The starting design is an 86-residue minibinder modelled against a capsid cement protein from Dietzia, of which the sequence shown may be a single domain.

Target sequence: MKYARALTELYTPGTAITSRATVDLTKGQFVALVPGDDTSHPNVAVCPAGDRPFGLAHLDTTSGNLVGIQRGNGRCFRVPATGTIAAGAHVEVGANGTAKAHGTGDIVGTALHAAADGTVDVTLA

Starting binder sequence: HYDHLSDKEIAQELDQILNQLYAQGADDAVIKPVMKFLNVFDKNKGNFSKKVKREMKKLLREMKREFRKSGNFEFIEFAEYMERML

In silico complex, binder last:
């Protein structure tokens, strides 16, 4: 064994991680880690409202397929939004893995602009 | 130089290519064909039908085109290995 005793870094910080979708996902949905059958990749599903996500789905994908999950504090993404979100508002996970204005859930980022046309631009926390 | 890679090793190499493309902030035009190839490979590993092989070869051509356009020449060797194996 060439690598005994050293800690292995599995993924470079601030990058996407290839993960197994356990349900259908749409681009920009917040996802959370879940139990699953893939032992080589993280398994993910839509993040429950108010919870802290693992990251954002990079592409539309169907259950059983692999997809990149975007991660990283300070990265900015245009994501689906639920309800009214003002510029500068803190954001949490809303229904169906969308972003919503912060209420009682975990803060996951800040809105760069007001939500419009069903999306909001979020800088991740 | 690639030689006699198992299905697991091929999937691992595709994962590493994707990890590197994500880390460099690569365009979706490069990412999408690689991710689609990985998904087709993953679903059909161990038994590639003639139709699936044609799809995989088409994706490999697209991947090579995008690797050249984006300056990712180091990944072309893997794509060529996969073409020989199909």
């Amino acid at each position: 064994m060439k690598y005994a005793r050293a800690l292995t870094e599995l993924y470079t910080p601030g990058t996407a991680i290839t993960s197994r979708a356990t349900v259908d996902l749409t681009k920009g949905q917040f996802v959370a880690l879940v139990p699953g059958d893939d032992t080589s990749h993280p398994n993910v599903a839509v993040c429950p409202a108010g919870d802290r996500p693992f990251g954002l789905a990079h592409l539309d994908t169907t259950s059983g397929n692999l997809v990149g999950i975007q991660r990283g504090n300070g990265r900015c993404f245009r994501v689906p939004a639920t309800g009214t979100i003002a510029a500068g508002a803190h954001v949490e996970v809303g229904a169906n893995g969308t972003a919503k204005a912060h209420g009682t859930g975990d803060i996951v980022g800040t809105a760069l602009h007001a939500a419009a046309d069903g999306t909001v631009d979020v800088t991740l926390a | 130089h690639y030689d006699h890679l198992s299905d697991k090793e091929i999937a691992q190499e595709l994962d590493q290519i994707l990890n590197q493309l994500y880390a460099q902030g690569a365009d979706d035009a490069v990412i999408k064909p690689v991710m689609k190839f990985l998904n087709v490979f993953d679903k059909n590993k161990g038994n590639f039908s003639k139709k699936v092989k044609r799809e995989m070869k088409k994706l490999l051509r697209e991947m090579k085109r995008e690797f050249r356009k984006s300056g990712n020449f180091e990944f072309i060797e893997f794509a060529e290995y996969m073409e020989r194996m199909l």

All structures and outcomes here come from prediction rather than measurement, and real binding may differ.

The binder lays two helices across a patch of target strands and loops. From helix 1, Asp15 rests against the target's His41 and hydrogen-bonds to it, while Tyr22 covers the target's Ala16, His58 and Gly68 and hydrogen-bonds to His58. From helix 2, Asp28 and Ile31 also meet that histidine, and Lys32 lies against the target's Leu59. Farther along, the binder's Met35, Leu38 and Asn39 gather around the target's Leu66, and Asp42 forms a salt bridge with the target's Arg20.

Each variant makes one or more replacements in the parent sequence, meaning the best design up to that point.

## Variant 1

Is any binding penalty predicted for Q16R+N19H+N47S?

Result: None; a gain is predicted, and this variant becomes the parent sequence. On helix 1, Asn19 only grazes the target's Tyr11, Thr12, Thr15 and Ala16. His19 sets its ring against Tyr11 and Thr15 and hydrogen-bonds to Thr12. Binder positions 16, on the same helix, and 47, in a loop, make no lasting target contact before or after. The histidine is the likeliest contributor, though the three replacements are not tested separately.

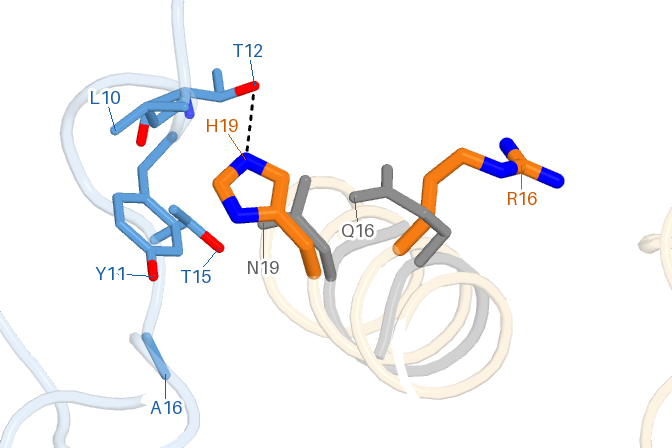
N19H and Q16R near the target's Tyr11, Thr12 and Thr15, with old side chains gray, new ones orange and target residues blue, as in all close-ups. The close-ups each come from a single predicted structure, whose polar contacts are dashed; a bond that most other predictions lack is treated as absent in the text.

## Variant 2

Would swapping the parent sequence for the D42E variant improve predicted binding?

Result: No, it is a major setback. The binder's Asp42 pairs with the target's Arg20, and with glutamate the model finds no reliable placement for the binder. The charge is the same and the side chain just one carbon longer, so this salt bridge may depend on exact reach.

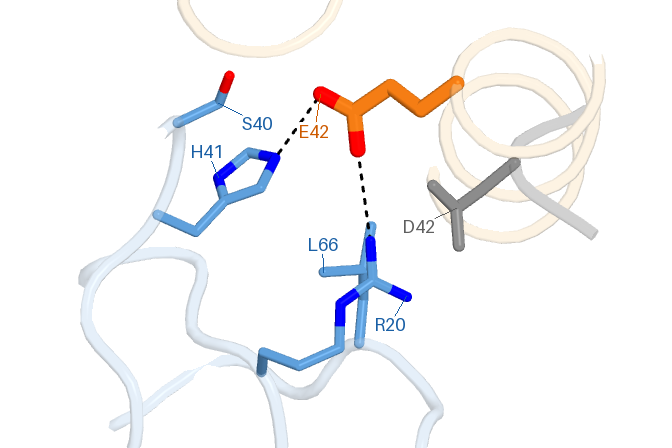
D42E with the target's Arg20, His41 and Leu66.

## Variant 3

Compared with the parent sequence, does D15F+Y22R+D42Y have improved predicted binding?

Result: No, it declines sharply, and the binder's position becomes uncertain. Phenylalanine cannot reproduce Asp15's hydrogen bond to the target's His41, arginine lacks the ring Tyr22 lays against the target's His58, and tyrosine has no charge to offer the target's Arg20. Any of these could be responsible.

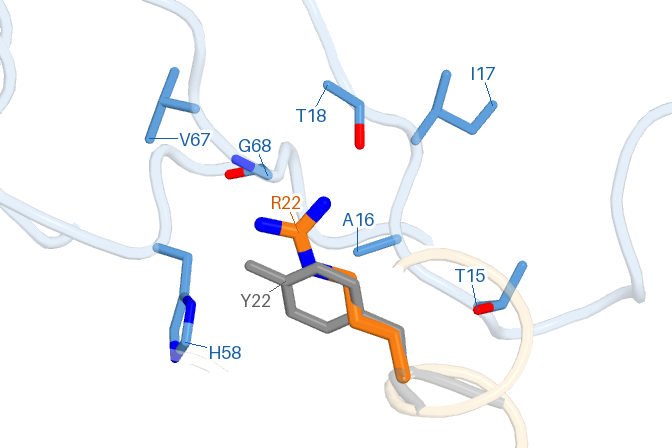
Y22R laid onto the earlier design's pose, near the target's Ala16, His58 and Gly68.

## Variant 4

Does D28H carry a predicted binding penalty?

Result: Yes, a heavy one. Asp28, on binder helix 2, hydrogen-bonds to the target's His58, and the histidine variant has no dependable docked arrangement. A compact carboxylate is a good partner for a histidine ring, and a bulkier, mostly neutral imidazole probably cannot bond in the same geometry.

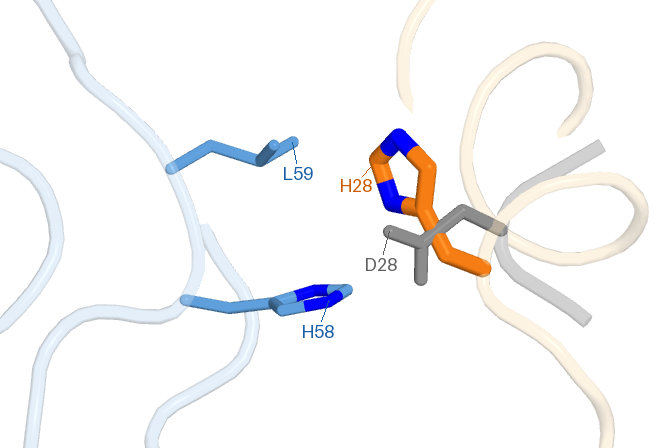
D28H beside the target's His58 and Leu59.

## Variant 5

Would moving to Y22Q+A23V+K43R improve predicted binding?

Result: No, it is a large step back, with no convincing model of the complex. In the parent sequence, Ala23 only brushes the target's Thr12 and Thr15, and Lys43 the target's Asn65. Tyr22 is far more involved, touching the target's Ala16, His58, Gly68 and Gln70. Losing its broad ring is the leading suspect, but the other replacements may share the blame.

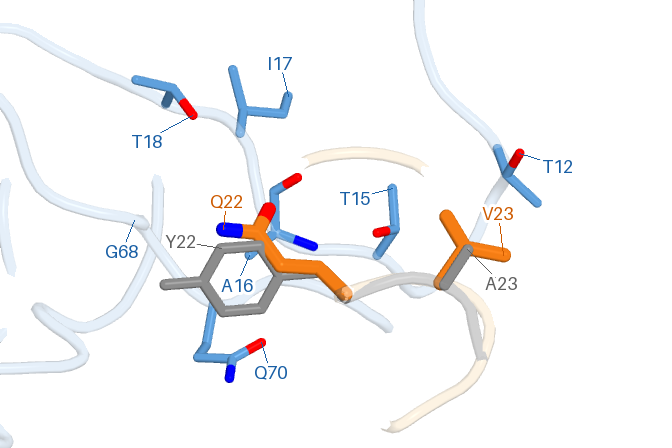
Y22Q and A23V laid onto the earlier design's pose, near the target's Thr15, Ala16, Gly68 and Gln70.

## Variant 6

Next to the parent sequence, is L18Q+A23N+N39Y expected to bind better?

Result: No, it is expected to bind far less well, and the model cannot settle where it sits. Leu18 and Ala23 of helix 1 hardly reach the target. Asn39 of helix 2 fits against the target's Asn65 and Leu66 and hydrogen-bonds to the Leu66 backbone. Tyrosine may be too long to do the same, although a polar glutamine at position 18 could also disturb the binder's own packing.

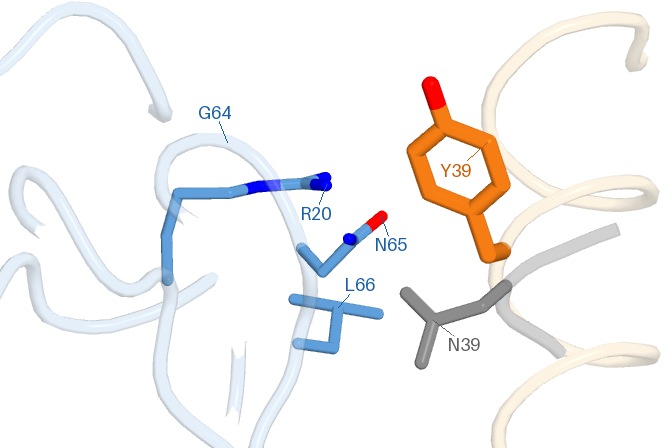
N39Y with the target's Arg20, Asn65 and Leu66.

## Variant 7

Is there a predicted binding cost to L38F?

Result: None; it brings a predicted benefit, and Phe38 is carried forward. On helix 2, the old leucine and the new phenylalanine both lie against the target's Leu66. No new partner appears to explain the gain, but the wider ring may cover that hydrophobic side chain more fully.

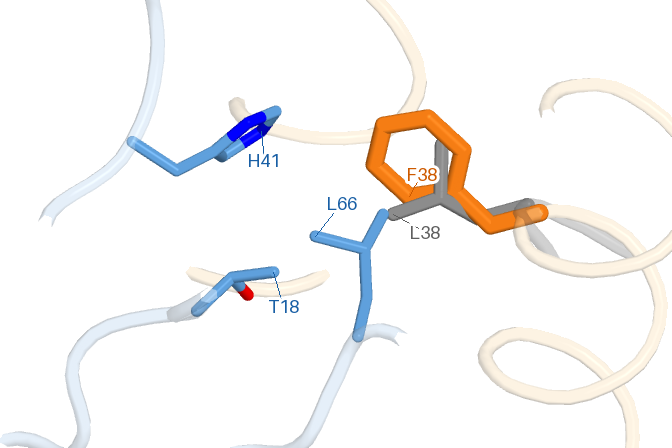
L38F among the target's Thr18, His41 and Leu66.

## Variant 8

Would trading the parent sequence for L18M+K32R+D42N improve predicted binding?

Result: No, it is a severe setback. Like the residues they replace, the binder's Met18 skims the target's Thr18 and its Arg32 leans on the target's Leu59. The visible difference is at binder position 42, where neutral asparagine loses the salt bridge and only grazes the target's Arg20 and Leu66. The missing charge is a plausible cause, though it is not isolated here.

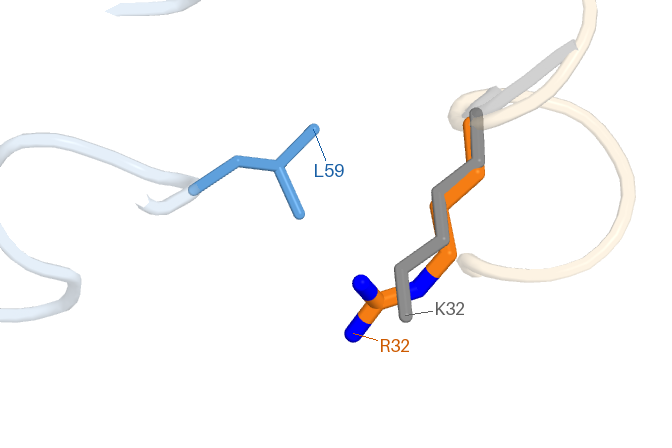
K32R next to the target's Leu59.

## Variant 9

Relative to the parent sequence, does N39I improve computed binding?

Result: No, it falls steeply. The binder's Ile39 still touches the target's Asn65 and Leu66, but it cannot make asparagine's hydrogen bond to the Leu66 backbone. A backbone group in a strand may be left without a partner, and hydrophobic contact seems a poor substitute.

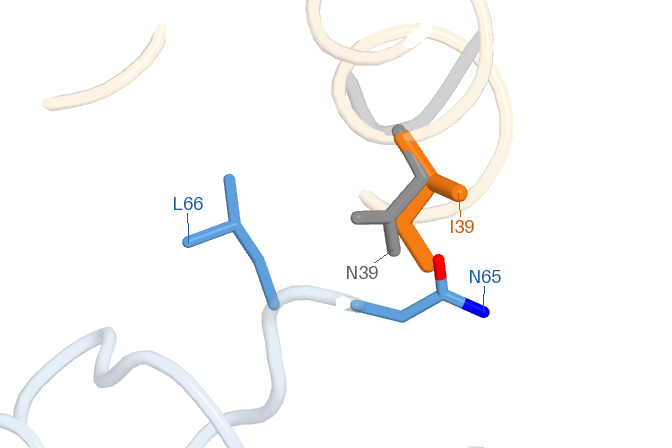
N39I against the target's Asn65 and Leu66.

## Variant 10

Is a binding penalty expected from F38V?

Result: Yes, a large one is predicted. Valine scarcely reaches the target's Leu66, which Phe38 lies against, and other contacts shift. The binder's Asp15 no longer nestles against the target's His41, and Tyr22 lets go of the target's His58, hydrogen-bonding to the target's Thr18 instead. The binder's Met35 picks up the target's Leu59. The short side chain probably leaves a gap that lets the helices settle less favorably.

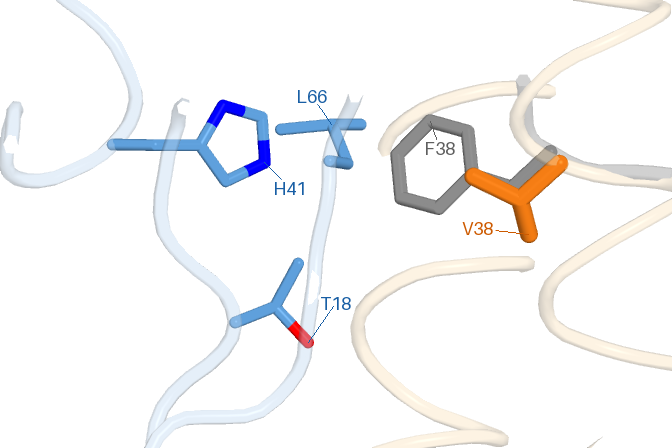
F38V with the target's Thr18, His41 and Leu66.

## Variant 11

Would switching to Y22A+D28E+M35L improve predicted binding?

Result: No, it loses a great deal, and no trustworthy binding position emerges. Alanine removes Tyr22's ring and hydroxyl, and glutamate lengthens Asp28, altering both of the binder's hydrogen-bond partners for the target's His58. Leucine also puts a branch where flexible Met35 fits against the target's Thr18, Leu66 and Val67. The separate effects cannot be untangled.

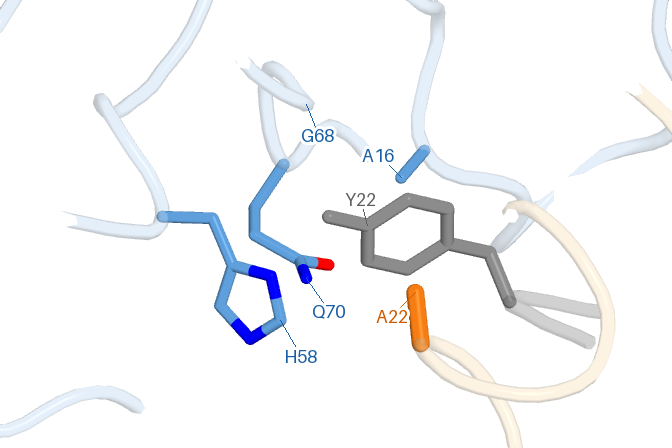
Y22A near the target's Ala16, His58, Gly68 and Gln70.

## Variant 12

Set against the parent sequence, does M35D have better predicted binding?

Result: No, it is much poorer, and the binder cannot be placed with confidence. Met35, in the middle of helix 2's contact face, spans the target's Thr18, Leu66 and Val67. Aspartate is shorter and charged, so it probably both gives up hydrophobic contact and pays to shed water against this largely nonpolar patch.

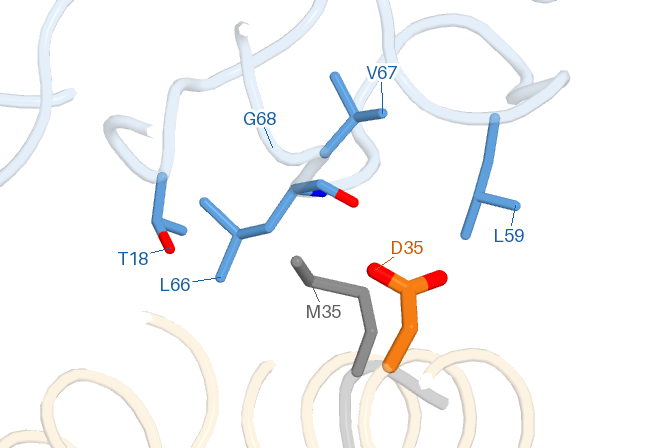
M35D facing the target's Thr18, Leu66 and Val67.

## Variant 13

Does the model predict a binding penalty for D28E+I31Y+D42Q?

Result: Yes, a steep one, with the docking left unresolved. The binder's Asp28 and Ile31 both touch the target's His58, and enlarging them together may crowd it. Glutamine also removes the charge that Asp42 presents to the target's Arg20. No one replacement can be singled out.

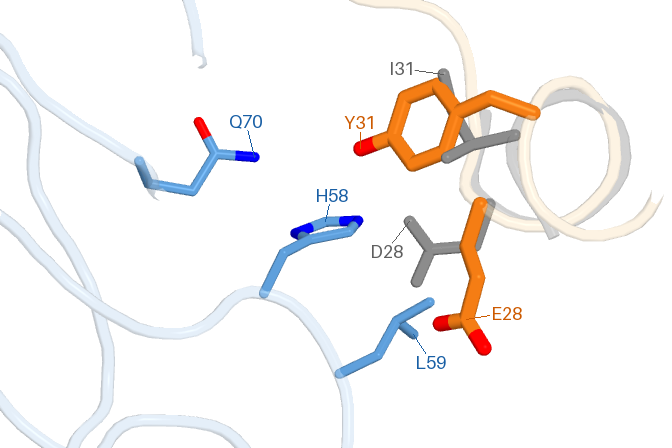
I31Y and D28E around the target's His58, Leu59 and Gln70.

## Variant 14

Would exchanging the parent sequence for I31V improve predicted binding?

Result: No, it is a setback, though not a drastic one. Valine keeps the contact that the binder's Ile31 makes with the target's His58, so the partners alone do not explain the loss. With one carbon fewer, it may fit less snugly against the ring.

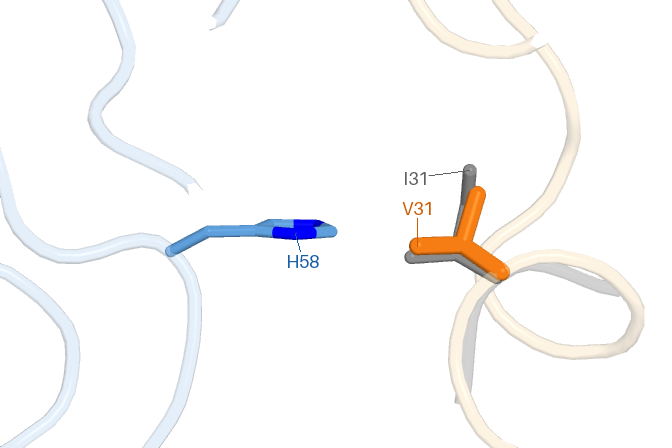
I31V beside the target's His58.

## Variant 15

In comparison with the parent sequence, is F38W predicted to bind better?

Result: No, predicted binding drops markedly. The binder's Trp38 keeps phenylalanine's contact with the target's Leu66 and extends to the target's Thr18 and His41. Meanwhile, on helix 1, Asp15 loses its close fit with His41 and His19 comes away from the target's Tyr11. The double ring seems too large, gaining contacts of its own at the expense of the neighboring helix.

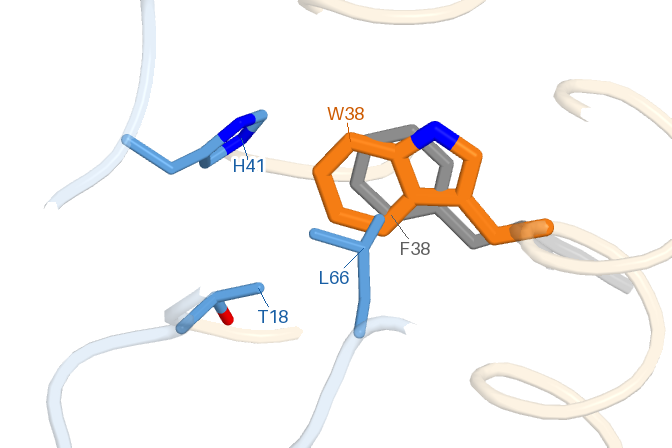
F38W among the target's Thr18, His41 and Leu66.

## Variant 16

Any predicted binding penalty from A23Q?

Result: None, and no bonus either, so Ala23 stays. Alanine on helix 1 only just meets the target's Thr15, whereas the glutamine variant forms a hydrogen bond to it involving backbone. At the rim of the interface, such a bond may be worth little more than the bonds to water it replaces.

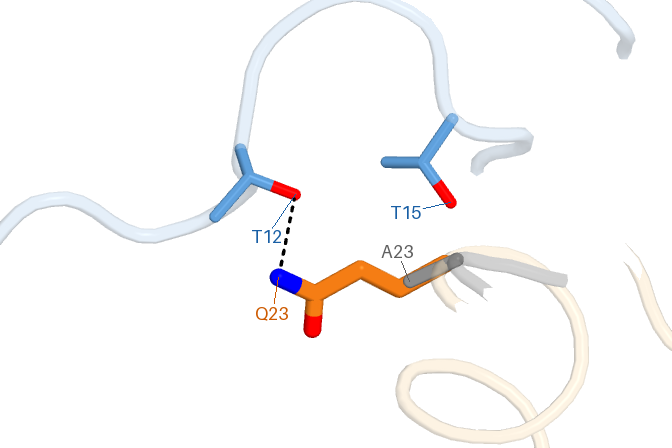
A23Q near the target's Thr12 and Thr15.

## Variant 17

Would replacing the parent sequence with the H19Y variant improve predicted binding?

Result: Yes, it is an improvement, and Tyr19 is kept. In the parent sequence, His19 touches the target's Tyr11 and Thr12 and hydrogen-bonds to Thr12. Tyrosine lies against Tyr11 and Thr15, retains a hydrogen bond to Thr12 and adds one to that residue's backbone. A longer aromatic side chain with a polar tip appears to suit this loop. On helix 2, Lys43 also gains a hydrogen bond to the target's Asn65.

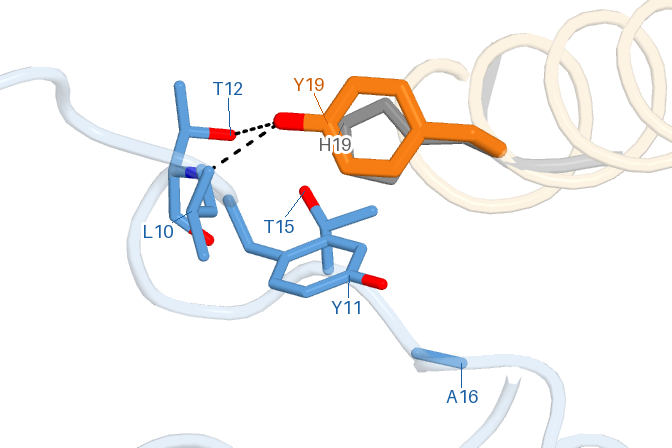
H19Y against the target's Tyr11, Thr12 and Thr15.

## Variant 18

Compared with the parent sequence, does F38Y have improved predicted binding?

Result: No, the two are on a par, and Phe38 remains. The binder's Tyr38 preserves the contact with the target's Leu66 and adds a hydrogen bond to the target's His41, while Lys43 loses its bond to the target's Asn65. These changes may offset each other, and the shared six-membered ring seems to be what matters.

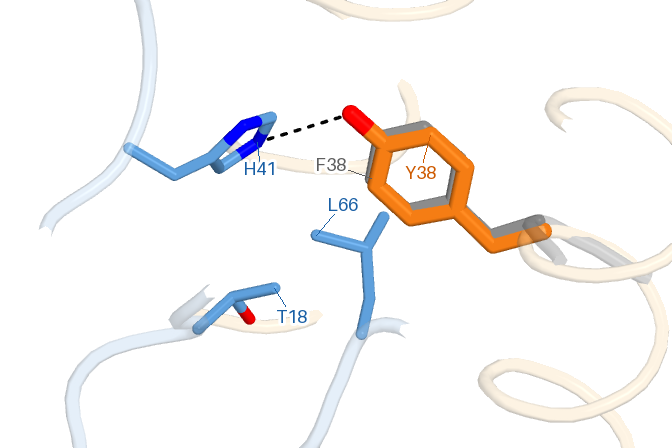
F38Y with the target's Thr18, His41 and Leu66.

## Variant 19

Is any binding penalty predicted for Y19W+A23K+K32S?

Result: Yes, a large one. The binder's Trp19 touches the target's Tyr11 and Thr12 but lacks tyrosine's hydrogen bonds to Thr12. Lys23 makes fuller contact with the target's Thr15 than alanine does, while short Ser32 almost loses the target's Leu59, against which Lys32 rests. The losses at positions 19 and 32 are both plausible causes, and this variant does not separate them.

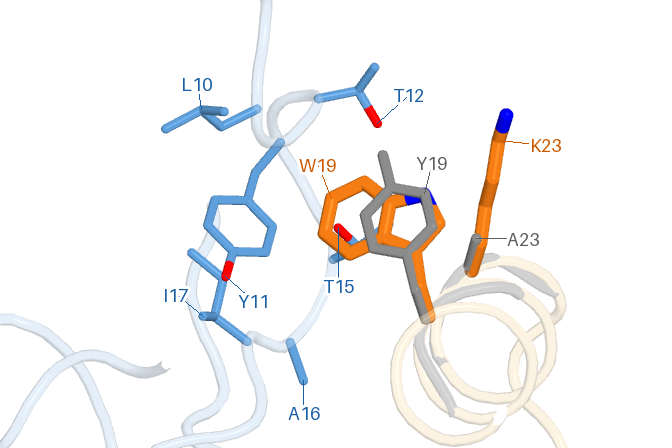
Y19W and A23K near the target's Tyr11, Thr12 and Thr15.

## The best design

The best design is variant 17, which differs from the start by Q16R+N19Y+L38F+N47S. Its predicted binding is far better than the starting design's, and its interface is modelled with confidence.

Final binder sequence: HYDHLSDKEIAQELDRILYQLYAQGADDAVIKPVMKFFNVFDKNKGSFSKKVKREMKKLLREMKREFRKSGNFEFIEFAEYMERML

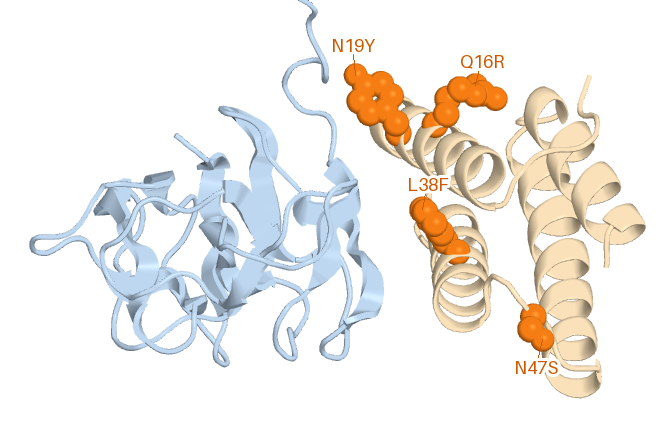
The whole final complex, with the target pale blue, the binder pale orange and the side chains that differ from the start as orange spheres.

## What this target wants from a binder

The predictions favor a hydrophobic center ringed by precisely placed polar groups. Around the target's Leu66, they favor methionine at binder position 35 and phenylalanine, or equally tyrosine, at 38. Leucine at 38 is less effective, valine appears too small and tryptophan too large, and aspartate at 35 is best avoided.

At the target's loop around Tyr11, Thr12 and Thr15, the preference is for tyrosine at binder position 19, combining a ring with hydrogen bonding. Elsewhere, single replacements support keeping the binder's Asp28 and Ile31 against the target's His58, Asn39 for the backbone of the target's Leu66, and Asp42 for the target's Arg20. Even conservative changes, such as glutamate at 42 or valine at 31, are predicted to weaken binding.

The binder's Tyr22, at the target's His58, also looks worth keeping, as do Asp15 at the target's His41 and a long side chain at position 32 for the target's Leu59, although these are only ever changed in combination. The predictions give no reason to add contacts for their own sake: extra hydrogen bonds from positions 23 and 38 bring no net gain, and extra bulk is disfavored where it costs neighboring residues their fit.